Mutating a minibinder against a Fusibacter acetyltransferase

The target is an acetyltransferase from Fusibacter: MARDKITLVRLLKDDLIALEQFFRLCIQTVMINEGFEDIEAFVNEEVVEKMNFVQSDLYSNGDKHFFLIAKKEREIVGTIAYGPAGDLIDQLSEGAYKAYGEIGSVFVHPERHNQGIGSLMLNAMYLALMGRGIKTFCLDSGYTIAKQIWTGKFGEPNIISKDQWGEGYDHYIWKINLDQVTIEI

The starting binder is a helical miniprotein of 71 residues: MTKEEKIKKLYEEVADKYLKKMSKKQYDVYQKAKKEGTKALTEEEKKLFKKVIFLLNRAYFRALKKLKKAQ

This is the structural model for those sequences.
Amino acid sequence: MARDKITLVRLLKDDLIALEQFFRLCIQTVMINEGFEDIEAFVNEEVVEKMNFVQSDLYSNGDKHFFLIAKKEREIVGTIAYGPAGDLIDQLSEGAYKAYGEIGSVFVHPERHNQGIGSLMLNAMYLALMGRGIKTFCLDSGYTIAKQIWTGKFGEPNIISKDQWGEGYDHYIWKINLDQVTIEI
Amino acid sequence: MTKEEKIKKLYEEVADKYLKKMSKKQYDVYQKAKKEGTKALTEEEKKLFKKVIFLLNRAYFRALKKLKKAQ
Repeated sequence: MARDKITLVRLLKDDLIALEQFFRLCIQTVMINEGFEDIEAFVNEEVVEKMNFVQSDLYSNGDKHFFLIAKKEREIVGTIAYGPAGDLIDQLSEGAYKAYGEIGSVFVHPERHNQGIGSLMLNAMYLALMGRGIKTFCLDSGYTIAKQIWTGKFGEPNIISKDQWGEGYDHYIWKINLDQVTIEI
Repeated sequence: MTKEEKIKKLYEEVADKYLKKMSKKQYDVYQKAKKEGTKALTEEEKKLFKKVIFLLNRAYFRALKKLKKAQ
């Protein structure tokens, strides 16, 4: 029996409505899993931020923000993006990471976790960045589950901002050299 | 107005906006902590309070970013 295939494609204007719905689903799920309630206003603002990055990709043809979209049978099942490092990374690194880009907007459909989609998107992004001559990227998170995932993949973060989001809610930042990643196919 | 006074005012504006959109339980635990201190909270209330603060601090940071962009 042939397995369902995942296609990785560039972001298209026709994807806008589906992407907004996908980001909303993923962001709601993350916040619910973190134990938050009555989160609609906060989810809306996070979705707007991700859609602004999507528009930045479309407007710049991938030069400012660069998305890869994972699809299964025309359904969006994952996203990953590369873009300018965010203000928090610049602030917490005291400018040291200002010249690096950031991998972010990494989401896998909640019902499709543990199917290799996240690794597929990461590997594809590594190759795209290597092809651009990029040697170093950053990523960050303040969410507990995401911090656990990235720590498992990359080891200890380079910067920990203790209690950044209140007592017990640290912010993690990684700086990753592409020369040291392993791309497994 | 000093830089510190501007920061406090912005945080209070953000908190007022978002507390209205939270549940009564979230609102009440925030107000109890503000009035009586966190030592007055039960362990369950402290867990909820930390989550309320997480959300407010993220909303505050987002508001700061918007102000920097508008300049």

The site on the target combines aromatic side chains (F36, F42, Y143, W165, Y169) with many acidic ones (E37, D38, E45, E46, E49, E167). The binder lays its third helix across this surface, while its first and second helices approach the target stretch from E37 to E45. All the complexes here are models, and all the outcomes are predictions drawn from them, not measurements. Each trial mutates the binder and is compared with the parent sequence, meaning the best design up to that point.

1. R62K makes no real difference to the calculation. Binder R62 lies against target E45 and forms salt bridges with E45 and E46, whereas the lysine pairs with E46 and E49. With so many glutamates nearby, either long, positive side chain seems able to find partners. The parent sequence keeps R62.

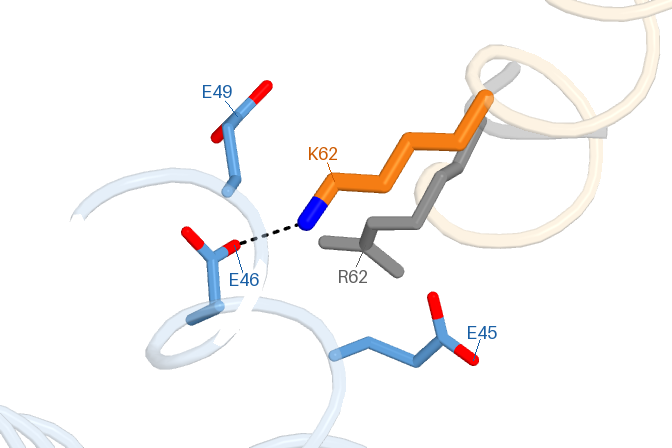
R62K beside target E45, E46 and E49, with the old side chain in gray, the new one in orange and target residues in blue. The close-ups each come from a single predicted structure, whose polar contacts are dashed; the description keeps to bonds found in a majority of the models.

2. F54I is computed to be strongly unfavorable and is dropped. Binder F54 sits among target F36, Y143, W165 and Y169, and its backbone hydrogen-bonds to that of W165. The isoleucine variant cannot be placed reliably on the target, so its contacts are unknown. Isoleucine is hydrophobic too, which suggests that this aromatic cluster also needs the reach and flat face of a ring.

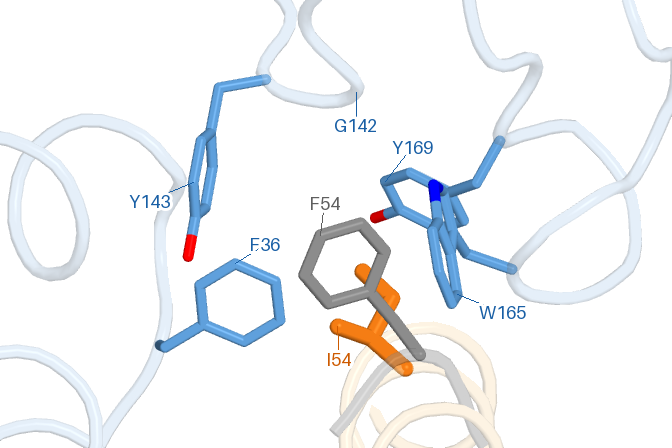
F54I laid onto the parent's pose, with target F36, Y143, W165 and Y169.

3. The calculation heavily disfavors K50E + L55S, and neither mutation is kept. In the parent, binder K50 forms a salt bridge with target E167, and binder L55 rests against target F36 and F42. The variant yields no trustworthy binding geometry. Putting an acid opposite an acid could be responsible, as could replacing a hydrophobic contact with a small polar group, and the trial cannot separate them.

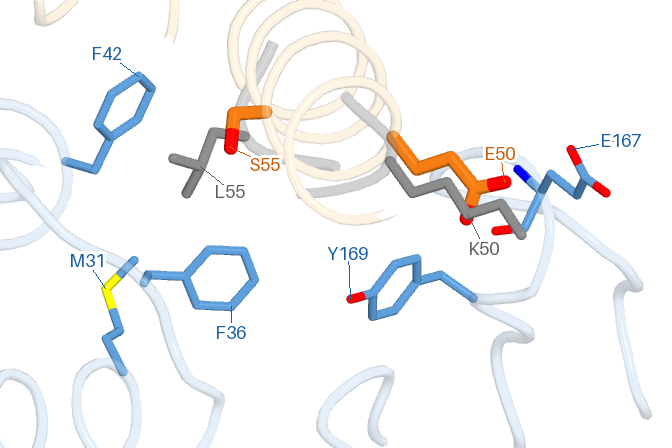
K50E + L55S superimposed on the parent's pose, with target M31, F36, F42, E167 and Y169.

4. K66Q is computed to be about neutral, so K66 stays. The lysine only grazes target E45, and the glutamine makes no lasting contact with the target. There is apparently little to lose by removing a charge so loosely engaged.

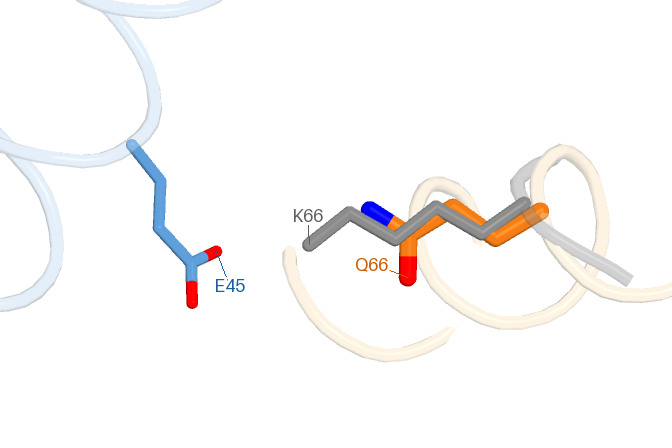
K66Q near target E45.

5. F61I leaves the prediction essentially unchanged and is not adopted. Binder F61 touches target D87, L88 and W165, while isoleucine retains only W165. The contacts with D87 and L88 therefore look dispensable. This is the same substitution as in trial 2, and the contrast shows how much a ring's value depends on its surroundings.

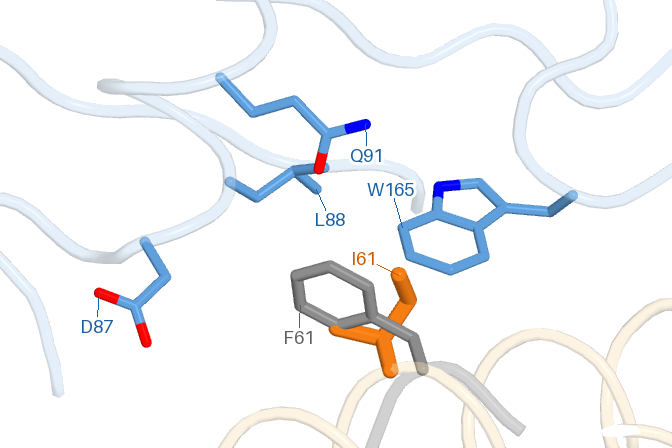
F61I with target D87, L88, Q91 and W165.

6. Q26E is strongly disfavored by the calculation and is discarded. Binder Q26, on the second helix, hydrogen-bonds to the backbone of target E37. Glutamate only brushes E37 and D38, and binder K51 also loses its hydrogen bond to the backbone of target E34. Although similar to glutamine in shape, glutamate lacks the amide donor and brings negative charge to an acidic loop, and both differences probably hurt.

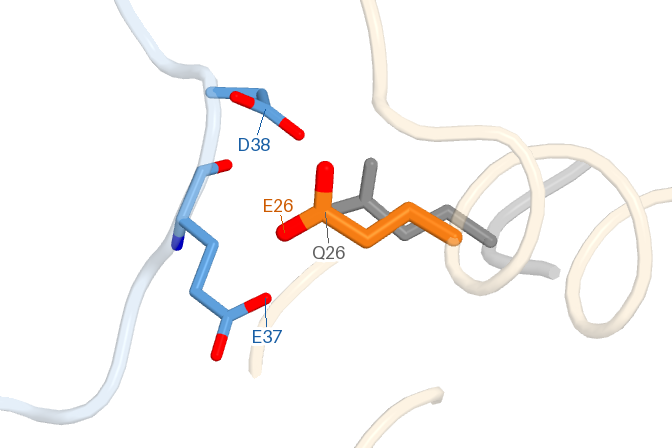
Q26E next to target E37 and D38.

7. S23D is computed to be unfavorable by a wide margin, so the serine remains. Binder S23, in the loop between the first two helices, makes only light contact with target D38. Aspartate puts a negative charge close to target E37 and D38, and the bond from binder K51 to target E34 again disappears. Repulsion is the likely cause: even a position with little direct contact can be sensitive to charge.

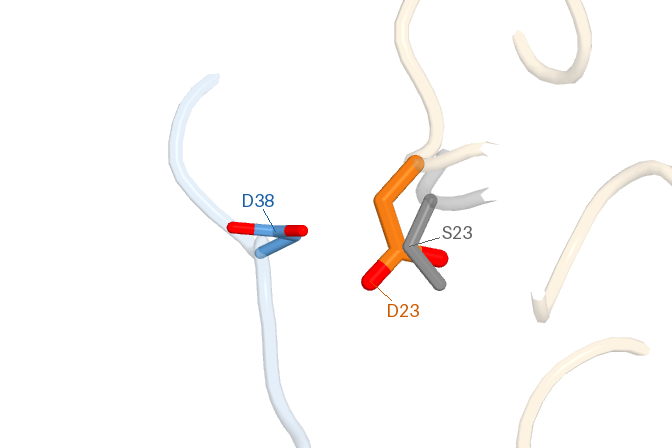
S23D next to target D38.

8. R58Y is disfavored by the calculation and is not carried forward. Binder R58 forms a salt bridge with target E46 and lies along Y143 and W165. Tyrosine keeps the W165 contact and both touches and hydrogen-bonds to E46, but gives up the charge pairing and the Y143 contact. Binder R62 picks up a salt bridge with target E49, evidently without making up the difference. Arginine seems better suited to a spot where acid and aromatics meet.

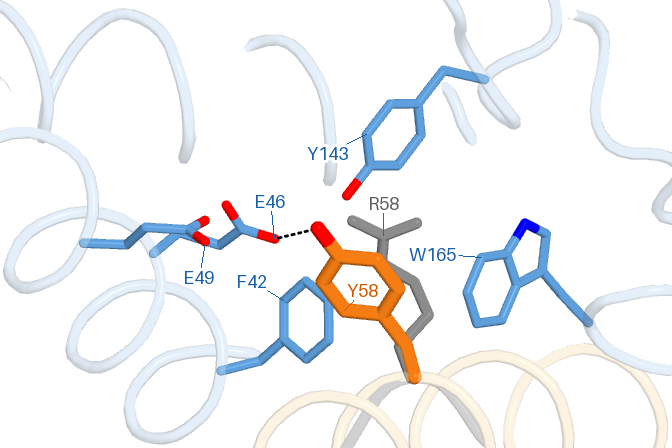
R58Y among target F42, E46, E49, Y143 and W165.

9. Y18L comes out roughly level with the parent sequence, which keeps its tyrosine. On the first helix, binder Y18 contacts target A41, F42 and E45 and hydrogen-bonds to E45. Leucine barely reaches A41. That these interactions can go at no clear cost suggests that they contribute little overall.

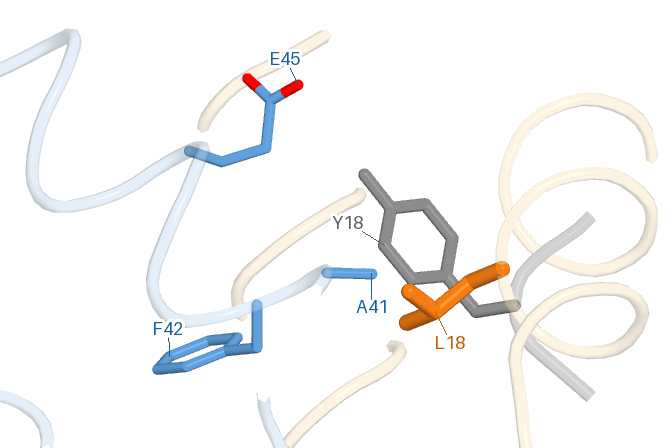
Y18L with target A41, F42 and E45.

10. M22Q is computed to be favorable, and the variant becomes the parent sequence. Binder M22, at the end of the first helix, leans on target F42, whereas glutamine sits lightly against D38, I39 and A41. Elsewhere, binder S23 gains a hydrogen bond to target D38, binder F54 reaches target F42, and binder R58 trades its packing against target Y143 for a hydrogen bond. Binder Y18 loses its hydrogen bond to target E45. The benefit may come from this resettling, or from an amide suiting the polar edge of the site better than methionine does.

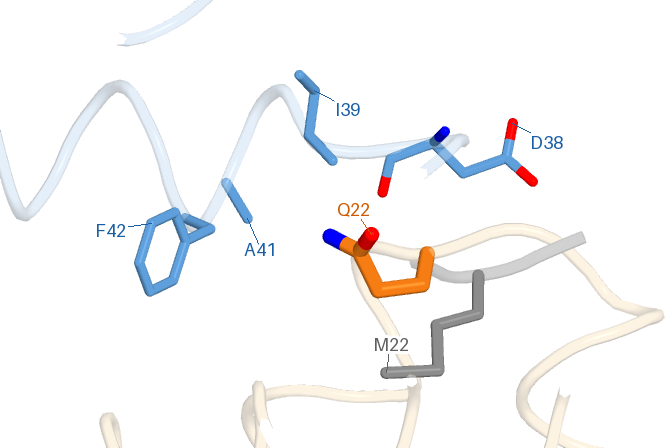
M22Q with target D38, I39, A41 and F42.

11. With K66R, the calculation shows no appreciable change. Arginine turns the lysine's glancing contact with target E45 into a salt bridge, but an ion pair at the rim may gain little over leaving both groups in water. Together with K66Q, this suggests a tolerant position. The lysine is retained.

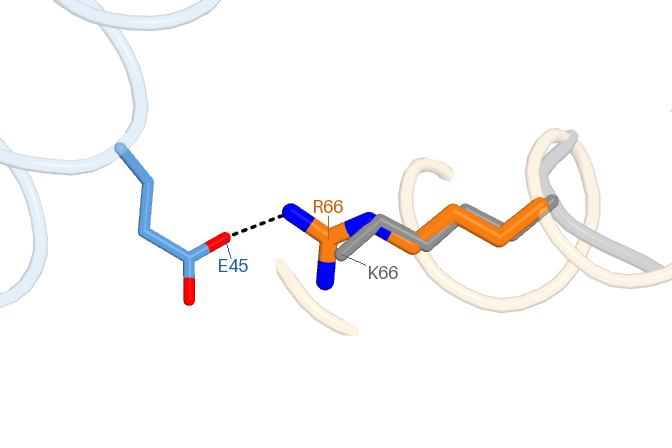
K66R near target E45.

12. The calculation favors V29I + I53M, and both mutations join the parent sequence. Binder position 29, on the second helix, has no persistent target contact with either side chain. On the third helix, I53 skims target W165 and G166, and methionine skims only W165. Binder Y18 regains its packing and hydrogen bond with target E45, and binder L19 now meets target F42. Meanwhile, hydrogen bonds are lost from binder Q26 to target E37 and from binder K51 to target E34 and Y169. These mixed changes do not clearly explain the gain. Altered packing within the binder is possible, but neither mutation can be credited alone.

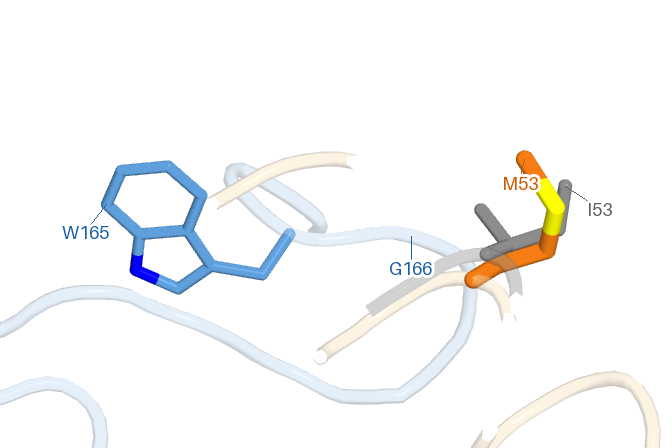
I53M beside target W165 and G166.

13. S23K + F54V is computed to be highly unfavorable, and the parent sequence stands. Binder S23 touches and hydrogen-bonds to target D38, which lysine hardly reaches despite its opposite charge. Valine at binder position 54 still meets target F36, W165 and Y169, but loses G142, Y143 and the backbone hydrogen bond with W165. Binder L19, Q22 and K25 also lose contacts, while K51 and R62 gain some. Given trial 2, the missing ring is a plausible cause, though S23K may share the blame.

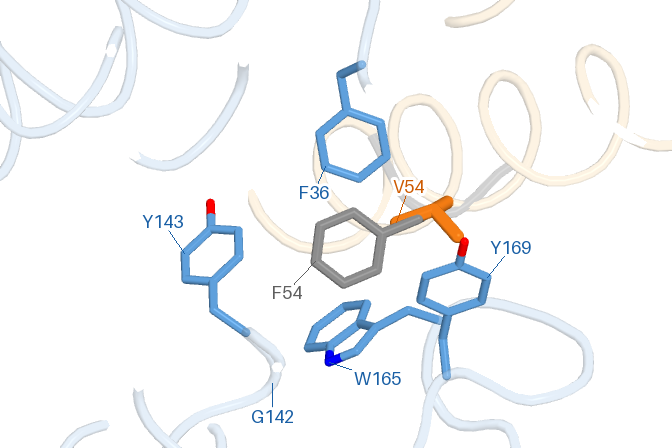
F54V among target F36, G142, Y143, W165 and Y169.

14. A59F is favored by the calculation and enters the parent sequence. Binder A59 contacts only target F42, while phenylalanine covers both A41 and F42. Binder Q22 also settles against target I39 and hydrogen-bonds to the backbone of E40 and F42. Binder Y18 gives up its contacts with target A41 and F42 and its hydrogen bond to E45. The new ring appears to take over that surface from Y18, whose contacts already look expendable in trial 9.

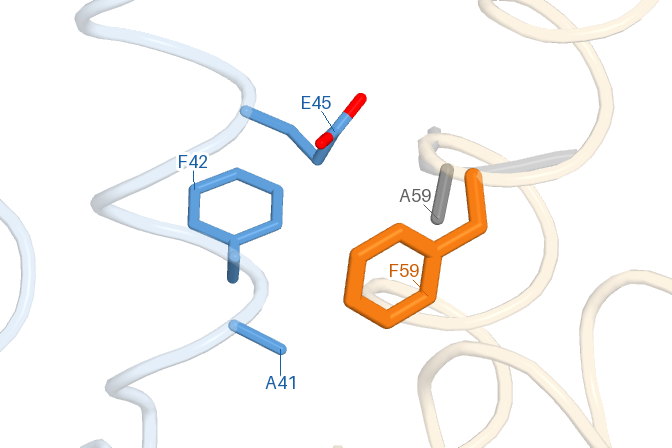
A59F with target A41, F42 and E45.

15. F61W is neither favored nor disfavored, so F61 stays. In the current parent, phenylalanine touches target L88 and W165, and tryptophan extends this to D87 and Q91. Isoleucine, phenylalanine and tryptophan all reach W165 and fare similarly, so covering more of this edge seems to bring little.

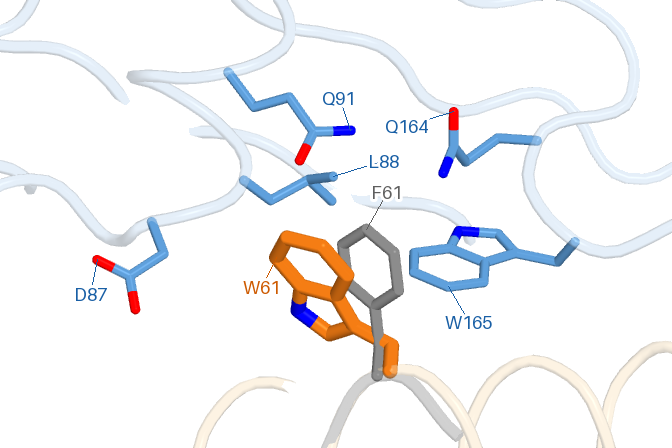
F61W with target D87, L88, Q91, Q164 and W165.

16. Q26M is computed to be unfavorable and is left out. Here binder Q26 hydrogen-bonds to the backbone of target E37 and D38, while methionine makes only marginal contact with E37. Because a neutral replacement also does worse, the amide itself probably matters. The larger penalty for Q26E would fit an added cost from charge, although that trial uses a different parent.

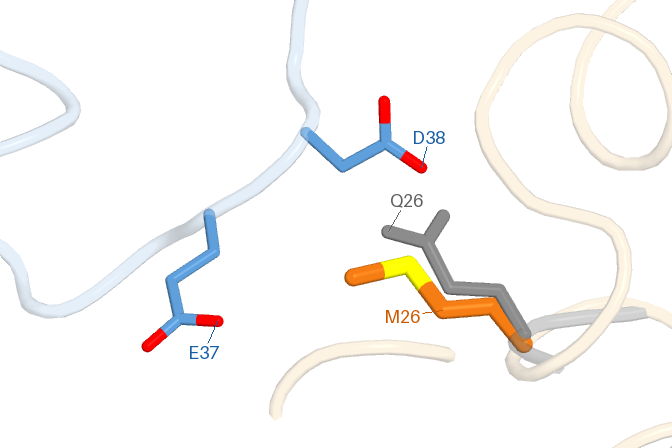
Q26M next to target E37 and D38.

17. The calculation strongly disfavors F54L + F59Y, and both phenylalanines are kept. In the parent, binder F54 occupies the cluster of target F36, Y143, W165 and Y169, and binder F59 covers target A41 and F42. The variant has no dependable placement from which to read contacts. The result agrees with the other losses of the ring at position 54, but the added hydroxyl at position 59 is never tested alone and could contribute.

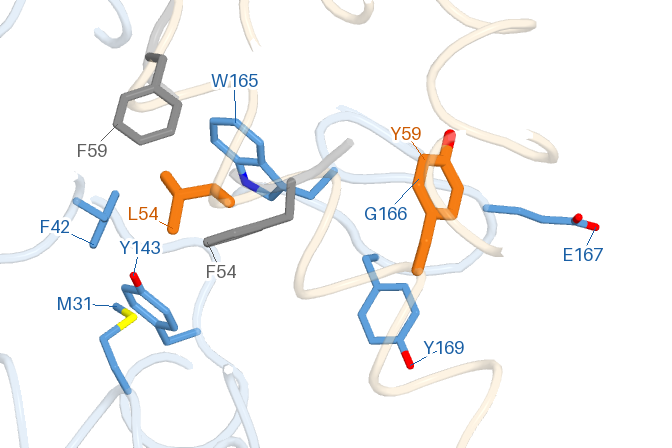
F54L + F59Y laid onto the parent's pose, with target residues including F42, Y143, W165 and Y169.

The best design overall carries M22Q + V29I + I53M + A59F: MTKEEKIKKLYEEVADKYLKKQSKKQYDIYQKAKKEGTKALTEEEKKLFKKVMFLLNRFYFRALKKLKKAQ

It is computed to be far more favorable than the starting binder, and its interface is predicted with confidence.

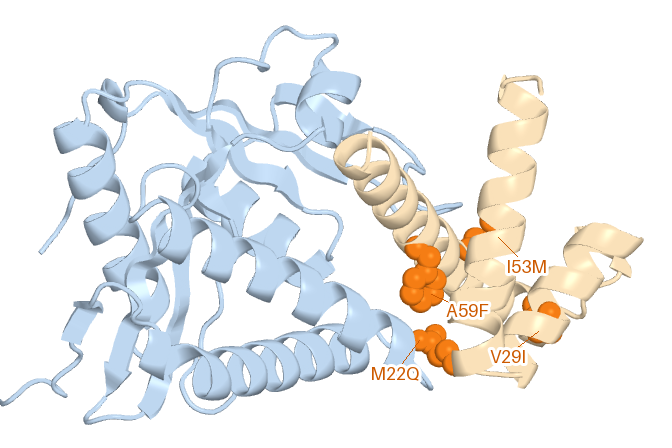
The final complex, with the target in pale blue, the binder in pale orange and side chains that differ from the start as orange spheres.

Against this target, the predictions favor a helix with an aromatic, hydrophobic center flanked by positive charges. Binder F54 fills the cluster of target F36, Y143, W165 and Y169, and every variant with an aliphatic residue there does far worse, though only F54I isolates the effect. Binder L55 and F59 extend the hydrophobic contact over target F42, with phenylalanine preferred to alanine at 59. Arginine is preferred to tyrosine at binder position 58, where it links target E46 with the aromatics. Binder K50 pairs with target E167, and binder R62 and K65 face the glutamates of the target helix, with lysine serving about equally well at 62.

Along target E37 to F42, the predictions favor neutral polar side chains, particularly binder Q22 and Q26, which both hydrogen-bond to the target backbone in the final model. Binder positions 18, 61 and 66 tolerate the substitutions tried, and I29 and M53 are supported only as a pair. The changes to avoid, by these calculations, are acids at binder positions 23 and 26, loss of the amide at 26, loss of the ring at 54, and the combination of an acid at 50 with a small polar residue at 55.